Student: The site's only phenylalanine sits in a loop just past a helix, on our target, 7,8-dihydroneopterin aldolase from a Chloroflexota bacterium. The binder is an antibody Fv, numbered sequentially along each chain.

Target: MNHSSDRIILNEMNFFAYHGVYPDEKKNGQNFIVDLELYTDLSTAGKSDNLKHTIDYSNVYEIIKQIMETSSKNLLESLCEEISKTLLESFKISSVRIKIKKPDIKLSGDEIGYAAIEIFRTKI

Starting binder: VH: EVQLVESGGGLVQPGGSLRLSCAASGLTLIYYILSWVRQAPGKGLEWVSVFEFKGKTNNADSVKGRFTISRDNSKNTLYLQMNSLRAEDTAVYYCARVGFGGEMDVWGQGTTVTVSS VL: DIQMTQSPSSLSASVGDRVTITCRASQSINSGLNWYQQKPGKAPKLLIYADTSLQSGVPSRFSGSGSGTDFTLTISSLQPEDFAIYYCQESDLDGGTLTFGPGTKVDIK

Structure prediction before any mutation:
């Protein structure tokens, strides 16, 4: 049986950062919430109980934190592309799903639950 | 295309100092672990120093106290400051990107340091 | 500290031969073992990582095996372009050390 749906999940990662196109976003900052799925075969690590056979998700978290907190992008699409590219290059994974939310966004002055971008990328 | 390009090598007298640079293109250095590795003439590979993406560093015992690895994020450049140089520091110095398993998957072409009277 | 040895230190073989190179650690490896090829005047190139995993773009004639303290790089059918020095390398994620083996030179007859 193929394990193509196996994945490591990091959800609800909260970062305060200065991404956005508008001057208030760049000056004042806001919260961003990141959800992540890393697709990789987990069966070897499950059998061996050996960390070298899987991905240490604390390292994954630190990469995402670094990108979220040290860059300033206009678009969530650009953030998603940079995070996915970096993760696919840094870890032995087949694909990644990433979602970034702006939970404090207002549209036309009205509060909404959130706005988000979600992408799925596969190692080429 | 991902590239690492070393520079700053040269001839230096024992006790002298030299700063090596590793300029990166096609990758943002702050997102990766980076290392210096050297190779003396006719000898094998020797790990020198590592810079984690959060700024944590570690040096080989042979260079501890004499060499300092650093990174300039605005220039996307890694440095190796080498002080109190000795003849045994003569080598080609490579800069490399390091995976979390310690594998070095991207290497520069190297820069040569010669320590001689 | 982990000390690495490789054997043989050098070998000569004909095109098409199966070649094996061994790497031995003084104590069990916690991180994966990596293999590199270095041609004269060039930087090393990663071949195998995490004991057995083939790096992207590396020909399938290269394979890694072993665990614990004993590891092997195999070239199933030696090609003229495989003339090089081969290094094994370990890392200790917690100890902050990275150690290369002394190398094995492969000459084509």
């Amino acid at each position: 049986m193929n394990h193509s749906s196996d994945r490591i999940i990091l959800n609800e990662m909260n970062f305060f950062a200065y991404h956005g196109v508008y001057p208030d976003e760049k000056k004042n900052g806001q919260n961003f919430i990141v959800d992540l799925e890393l697709y990789t075969d987990l069966s070897t690590a499950g059998k061996s109980d050996n960390l070298k056979h899987t991905i240490d998700y604390s390292n994954v978290y630190e990469i995402i934190k670094q990108i979220m907190e040290t860059s300033s992008k206009n678009l969530l699409e650009s953030l998603c592309e940079e995070i996915s590219k970096t993760l696919l290059e840094s870890f032995k994974i087949s694909s990644v799903r990433i979602k970034i939310k702006k939970p404090d966004i207002k549209l036309s002055g009205d509060e909404i639950g959130y706005a988000a971008i979600e992408i799925f990328r596969t190692k080429i | 295309e991902v590239q690492l390009v070393e520079s700053g090598g040269g001839l230096v007298q024992p006790g002298g100092s030299l700063r090596l640079s590793c300029a990166a293109s096609g990758l943002t250095l702050i997102y990766y672990i980076l290392s210096w590795v050297r190779q003396a003439p006719g000898k094998g590979l020797e790990w020198v120093s590592v810079f984690e993406f959060k700024g944590k560093t570690n040096n080989a015992d042979s260079v501890k106290g004499r060499f300092t690895i650093s990174r300039d994020n605005s220039k996307n450049t890694l440095y190796l400051q080498m002080n109190s140089l000795r003849a045994e520091d003569t080598a080609v110095y490579y800069c490399a990107r390091v995976g979390f398993g310690g594998e070095m998957d991207v290497w520069g072409q190297g820069t040569t340091v010669t320590v001689s009277s | 500290d982990i000390q690495m040895t490789q054997s043989p230190s050098s070998l000569s073989a004909s095109v098409g031969d199966r070649v094996t190179i061994t790497c031995r650690a003084s104590q069990s490896i916690n991180s994966g073992l990596n293999w590199y090829q270095q041609k004269p005047g060039k930087a090393p190139k990663l071949l195998i990582y995490a004991d057995t995993s083939l790096q992207s773009g590396v020909p399938s004639r290269f394979s890694g095996s072993g665990s614990g303290t004993d590891f092997t790089l195999t070239i199933s059918s030696l090609q003229p372009e495989d003339f090089a020095i081969y290094y094994c390398q370990e890392s200790d994620l917690d100890g902050g050390t990275l150690t290369f083996g002394p190398g094995t030179k492969v000459d084509i007859k």

Tutor: That is the target's F91. Every structure and outcome here is a computed prediction, untested by experiment. Each step is compared with the baseline, the best design so far.

Student: Do heavy-chain I30R and Y31R hurt binding?

Tutor: Yes, badly, the prediction says. In CDR-H1, I30's backbone hydrogen-bonds to the target's Q66, while Y31 lies against the target's Q66, I67, E82 and T86 and hydrogen-bonds to E82. With two arginines, no reliable complex emerges, and the blame can't be divided.

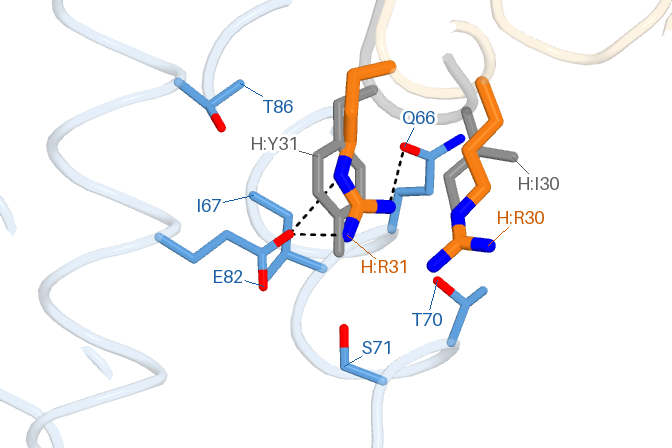
Heavy-chain Y31R and I30R near Q66, I67 and E82, with old side chains gray, new ones orange and target residues blue. Dashes in these pictures mark polar contacts in a single prediction; the text counts only contacts that most of the models share.

Student: Gain, loss or no change from heavy-chain Y31S with light-chain Y49W and D51E?

Tutor: A large predicted loss, with no dependable pose. Serine lacks Y31's ring and reach. Light-chain framework Y49 had rested against the target's K92, and CDR-L2's D51 had formed a salt bridge with its K52, so any of the mutations could matter.

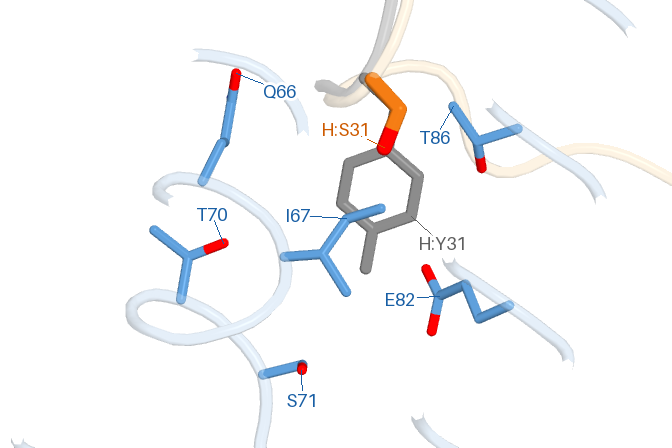
Heavy-chain Y31S near the target's Q66, I67 and E82.

Student: Verdict on heavy-chain Y31V and K54Y with light-chain Y49D?

Tutor: Detrimental in the model, and the placement is again uncertain. Valine cannot supply Y31's hydrogen bond, tyrosine cannot keep CDR-H2 K54's salt bridge to the target's E62, and aspartate removes the ring beside its K92. The starting design stays.

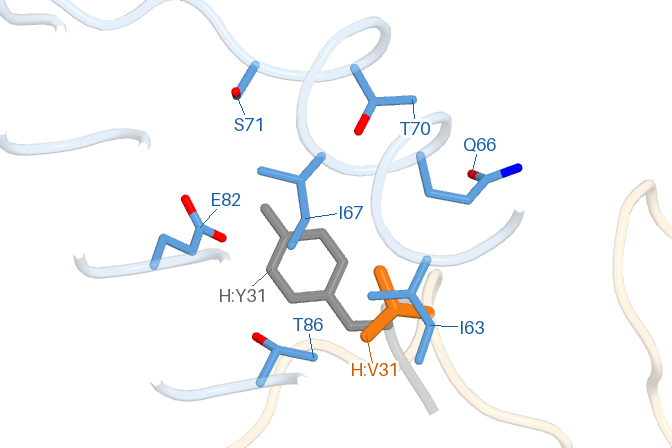
Heavy-chain Y31V near the target's I63, Q66, I67 and E82.

Student: What do heavy-chain D105N and light-chain S53Y do to affinity?

Tutor: They raise predicted affinity, and both enter the baseline. CDR-H3 position 105 grazes the target's E89 before and after, but asparagine may ease repulsion between acids. Light-chain S53 had no steady contact, whereas tyrosine lies along the target's K92 and hydrogen-bonds to it. Heavy-chain F100 also gains contact with the target's S90, while Y31 loses T86. Neither mutation can take sole credit.

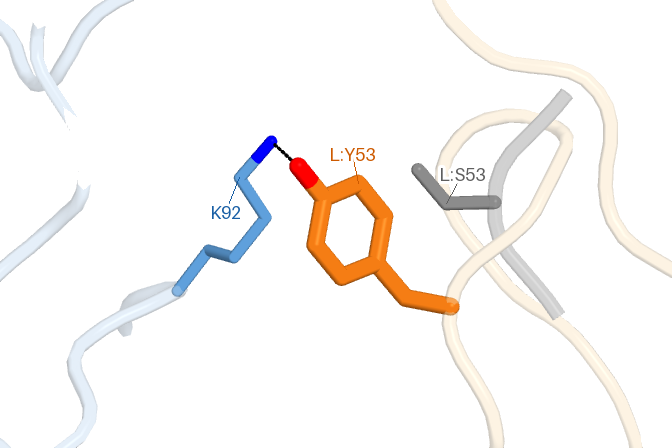
Light-chain S53Y beside the target's K92.

Student: I'm worried heavy-chain G26A and T28I might wreck binding. Should I be?

Tutor: Binding is predicted to worsen. In CDR-H1, G26's backbone hydrogen-bonds to the target's K85, which alanine only brushes. Isoleucine, like threonine, scarcely reaches the target's E82. Perhaps that bond needs glycine's flexibility.

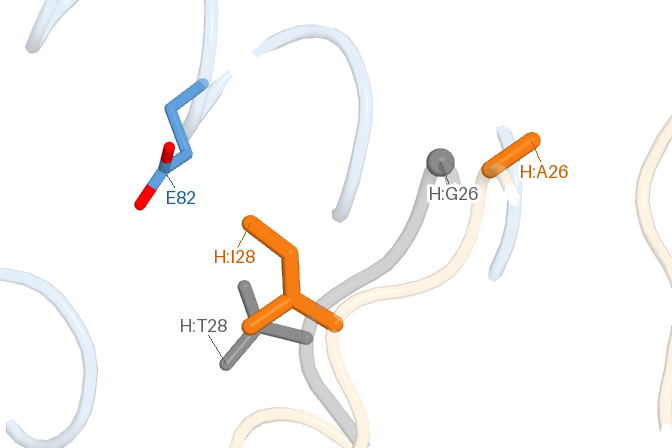
Heavy-chain G26A and T28I with the target's E82.

Student: Briefly, light-chain A50L and S56R and binding?

Tutor: They impair it, by prediction. In CDR-L2, position 50 trades faint contact with the target's K92 for faint contact with its K52. S56 merely skimmed the target's I124, while arginine meets K123 and I124 and hydrogen-bonds to the latter's backbone. Those added contacts don't explain the loss.

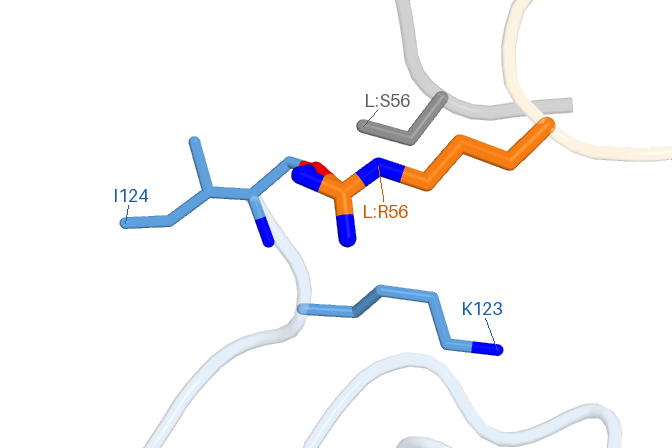
Light-chain S56R beside the target's K123 and I124.

Student: Does heavy-chain G99A hurt binding?

Tutor: No, it is predicted to help, and it joins the baseline. This CDR-H3 glycine hardly touched the target's S90, and alanine settles against it. The methyl probably fills a small gap and may steady the loop.

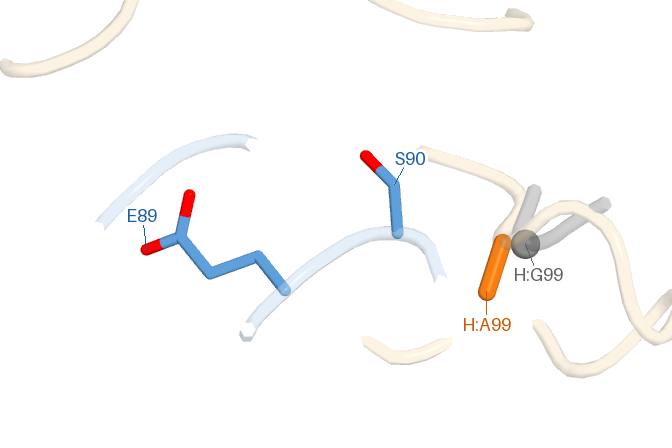
Heavy-chain G99A beside the target's E89 and S90.

Student: Gain, loss or no change from light-chain S56A and D94W?

Tutor: A computed loss. In this baseline S56 hydrogen-bonds to the backbone of the target's I124, which alanine only grazes. CDR-L3's D94 forms a salt bridge with the target's K52, whereas tryptophan just brushes the target's D56. Polar bonds seem to be surrendered for little packing.

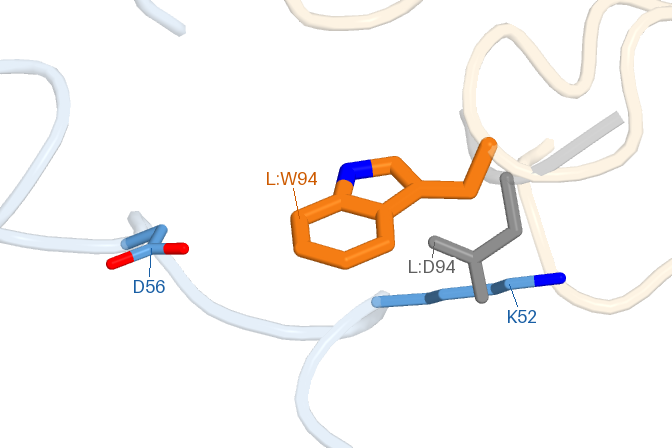
Light-chain D94W near the target's K52 and D56.

Student: Verdict on heavy-chain F100I?

Tutor: Strongly detrimental in the prediction. F100, in CDR-H3, nestles among the target's N59, I63, S90 and F91, with a backbone-to-backbone hydrogen bond to S90. Isoleucine yields no trustworthy pose. It is hydrophobic too, so shape probably matters: a chain branching next to the backbone substitutes poorly for a flat ring.

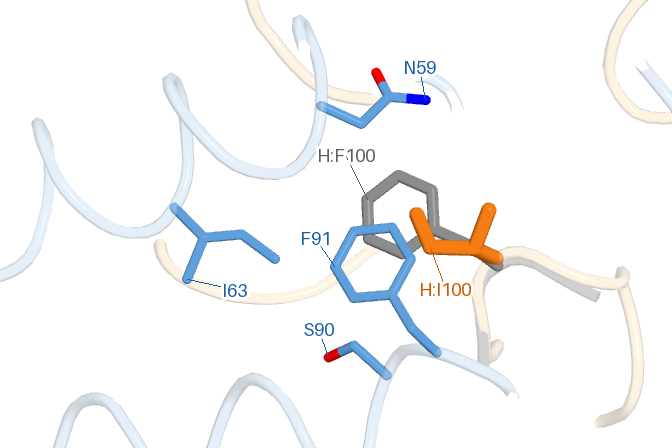
Heavy-chain F100I among the target's N59, I63, S90 and F91.

Student: What do light-chain Y53N and S56P do to affinity?

Tutor: Nothing meaningful; predicted affinity holds steady, and the baseline stays. Asparagine gives up most of the tyrosine's contact with the target's K92. Proline swaps serine's hydrogen bond to the target's I124 for packing against K123 and I124. Meanwhile light-chain A50 meets K92 and Y49 hydrogen-bonds to K123, which may compensate.

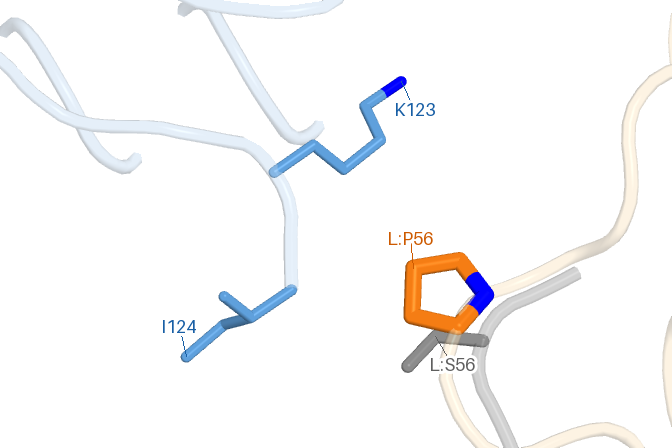
Light-chain S56P beside the target's K123 and I124.

Student: Should I worry about heavy-chain I30S and K54S with light-chain Y49I?

Tutor: No, they should enhance binding, the model says, and all become part of the baseline. Heavy-chain position 30 loosens its contact with the target's Q66, and position 54 leaves its E62. Light-chain Y49 had been only skimming the target's K92 and K123, while isoleucine sits firmly against K92. That packing might outweigh the losses, though no mutation is isolated.

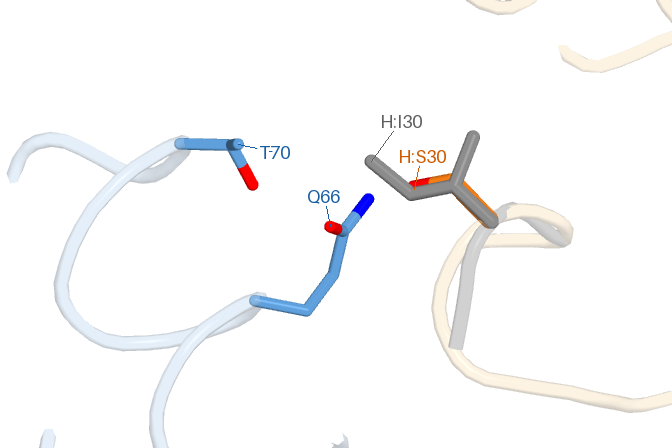
Heavy-chain I30S near the target's Q66 and T70.

Student: Briefly, heavy-chain N105G and binding?

Tutor: It impairs predicted binding. N105 by now hydrogen-bonds to the backbone of the target's E89, and glycine makes no steady contact. The neutral amide probably contributes through that bond.

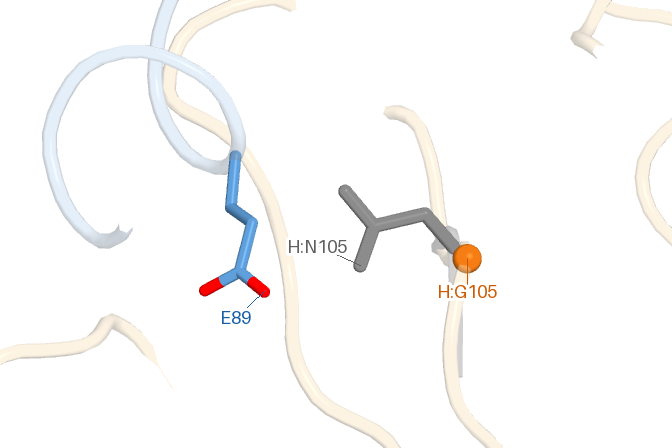
Heavy-chain N105G near the target's E89.

Student: Do heavy-chain F100E and light-chain N30S hurt binding?

Tutor: Yes, the prediction is weaker. Glutamate keeps F100's backbone bond to the target's S90 and contact with F91, and hydrogen-bonds to N59 and the backbone of D56. But it loses I63 and brings negative charge close to D56. Heavy-chain F53 also shifts from the target's E62 and Q66 toward N59 and F91. CDR-L1 position 30 keeps its backbone bond to the target's H53, so glutamate is the likelier cause.

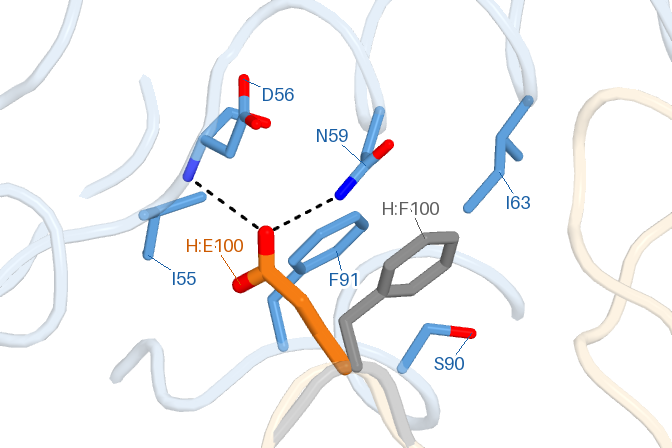
Heavy-chain F100E among the target's D56, N59, I63, S90 and F91.

Student: Gain, loss or no change from heavy-chain L34M?

Tutor: No real change is predicted, so leucine stays. Neither side chain at this CDR-H1 position makes steady contact with the target.

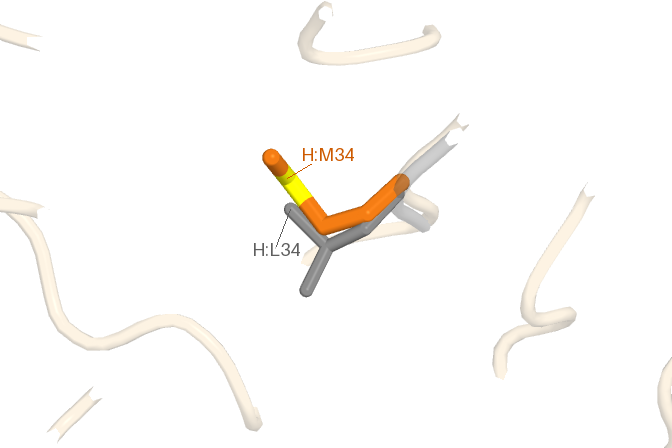
Heavy-chain L34M, with no target residue close enough to draw.

Student: Verdict on heavy-chain S30N, Y31L and F100T?

Tutor: Severely detrimental as modelled, with no credible pose. S30 only brushed the target's Q66, but Y31 covered its Q66, I67 and E82, and F100 filled the patch by F91. Losing both rings probably matters most, and threonine branches next to the backbone as isoleucine does.

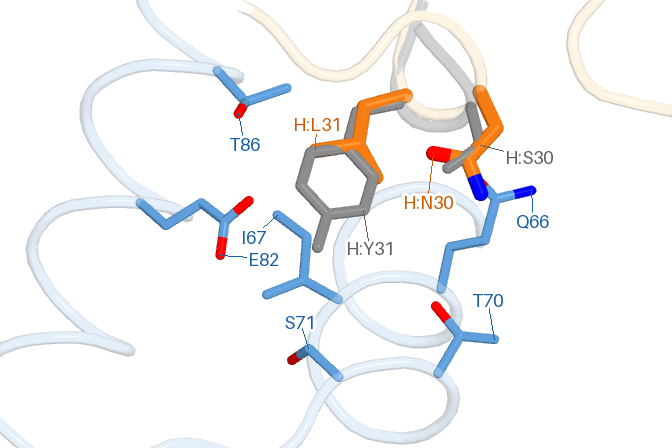
Heavy-chain Y31L and S30N near the target's Q66, I67 and E82.

Student: Which design is best overall?

Tutor: The one carrying heavy-chain I30S, K54S, G99A and D105N with light-chain Y49I and S53Y. It is predicted to bind far better than the start, with a confidently modelled interface.

Final binder: VH: EVQLVESGGGLVQPGGSLRLSCAASGLTLSYYILSWVRQAPGKGLEWVSVFEFSGKTNNADSVKGRFTISRDNSKNTLYLQMNSLRAEDTAVYYCARVAFGGEMNVWGQGTTVTVSS VL: DIQMTQSPSSLSASVGDRVTITCRASQSINSGLNWYQQKPGKAPKLLIIADTYLQSGVPSRFSGSGSGTDFTLTISSLQPEDFAIYYCQESDLDGGTLTFGPGTKVDIK

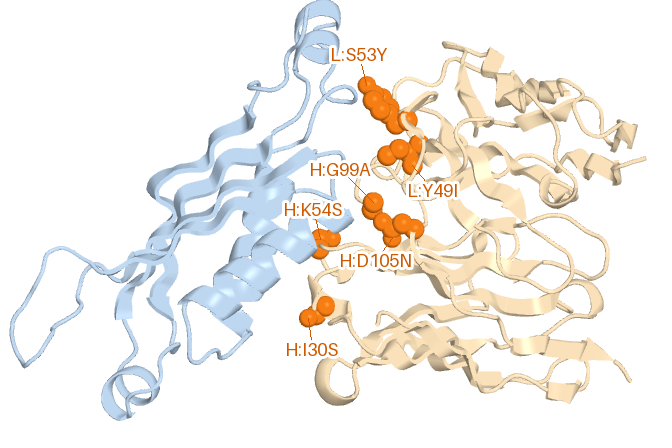
The final complex, with the target pale blue, the binder pale orange and side chains that differ from the start as orange spheres.

Student: So what does this target want?

Tutor: The predictions favor heavy-chain aromatics along its helices: F100 by I63 and F91, Y31 over Q66, I67 and E82, and F53 against E62, I63 and Q66. Every replacement of F100 or Y31 fares worse, though Y31 never changes alone. They favor a small methyl at heavy-chain 99 against the target's S90, and a neutral amide at 105 for its E89, which heavy-chain Y32 and R97 also engage.

On the light chain, they favor nonpolar surface from I49, A50 and Y53 around the target's K92, though that tyrosine appears negotiable, and an acid near its K52, supplied by D92 in the final model. They argue against branched or acidic replacements for heavy-chain F100, and against giving up polar bonds without gaining packing in return.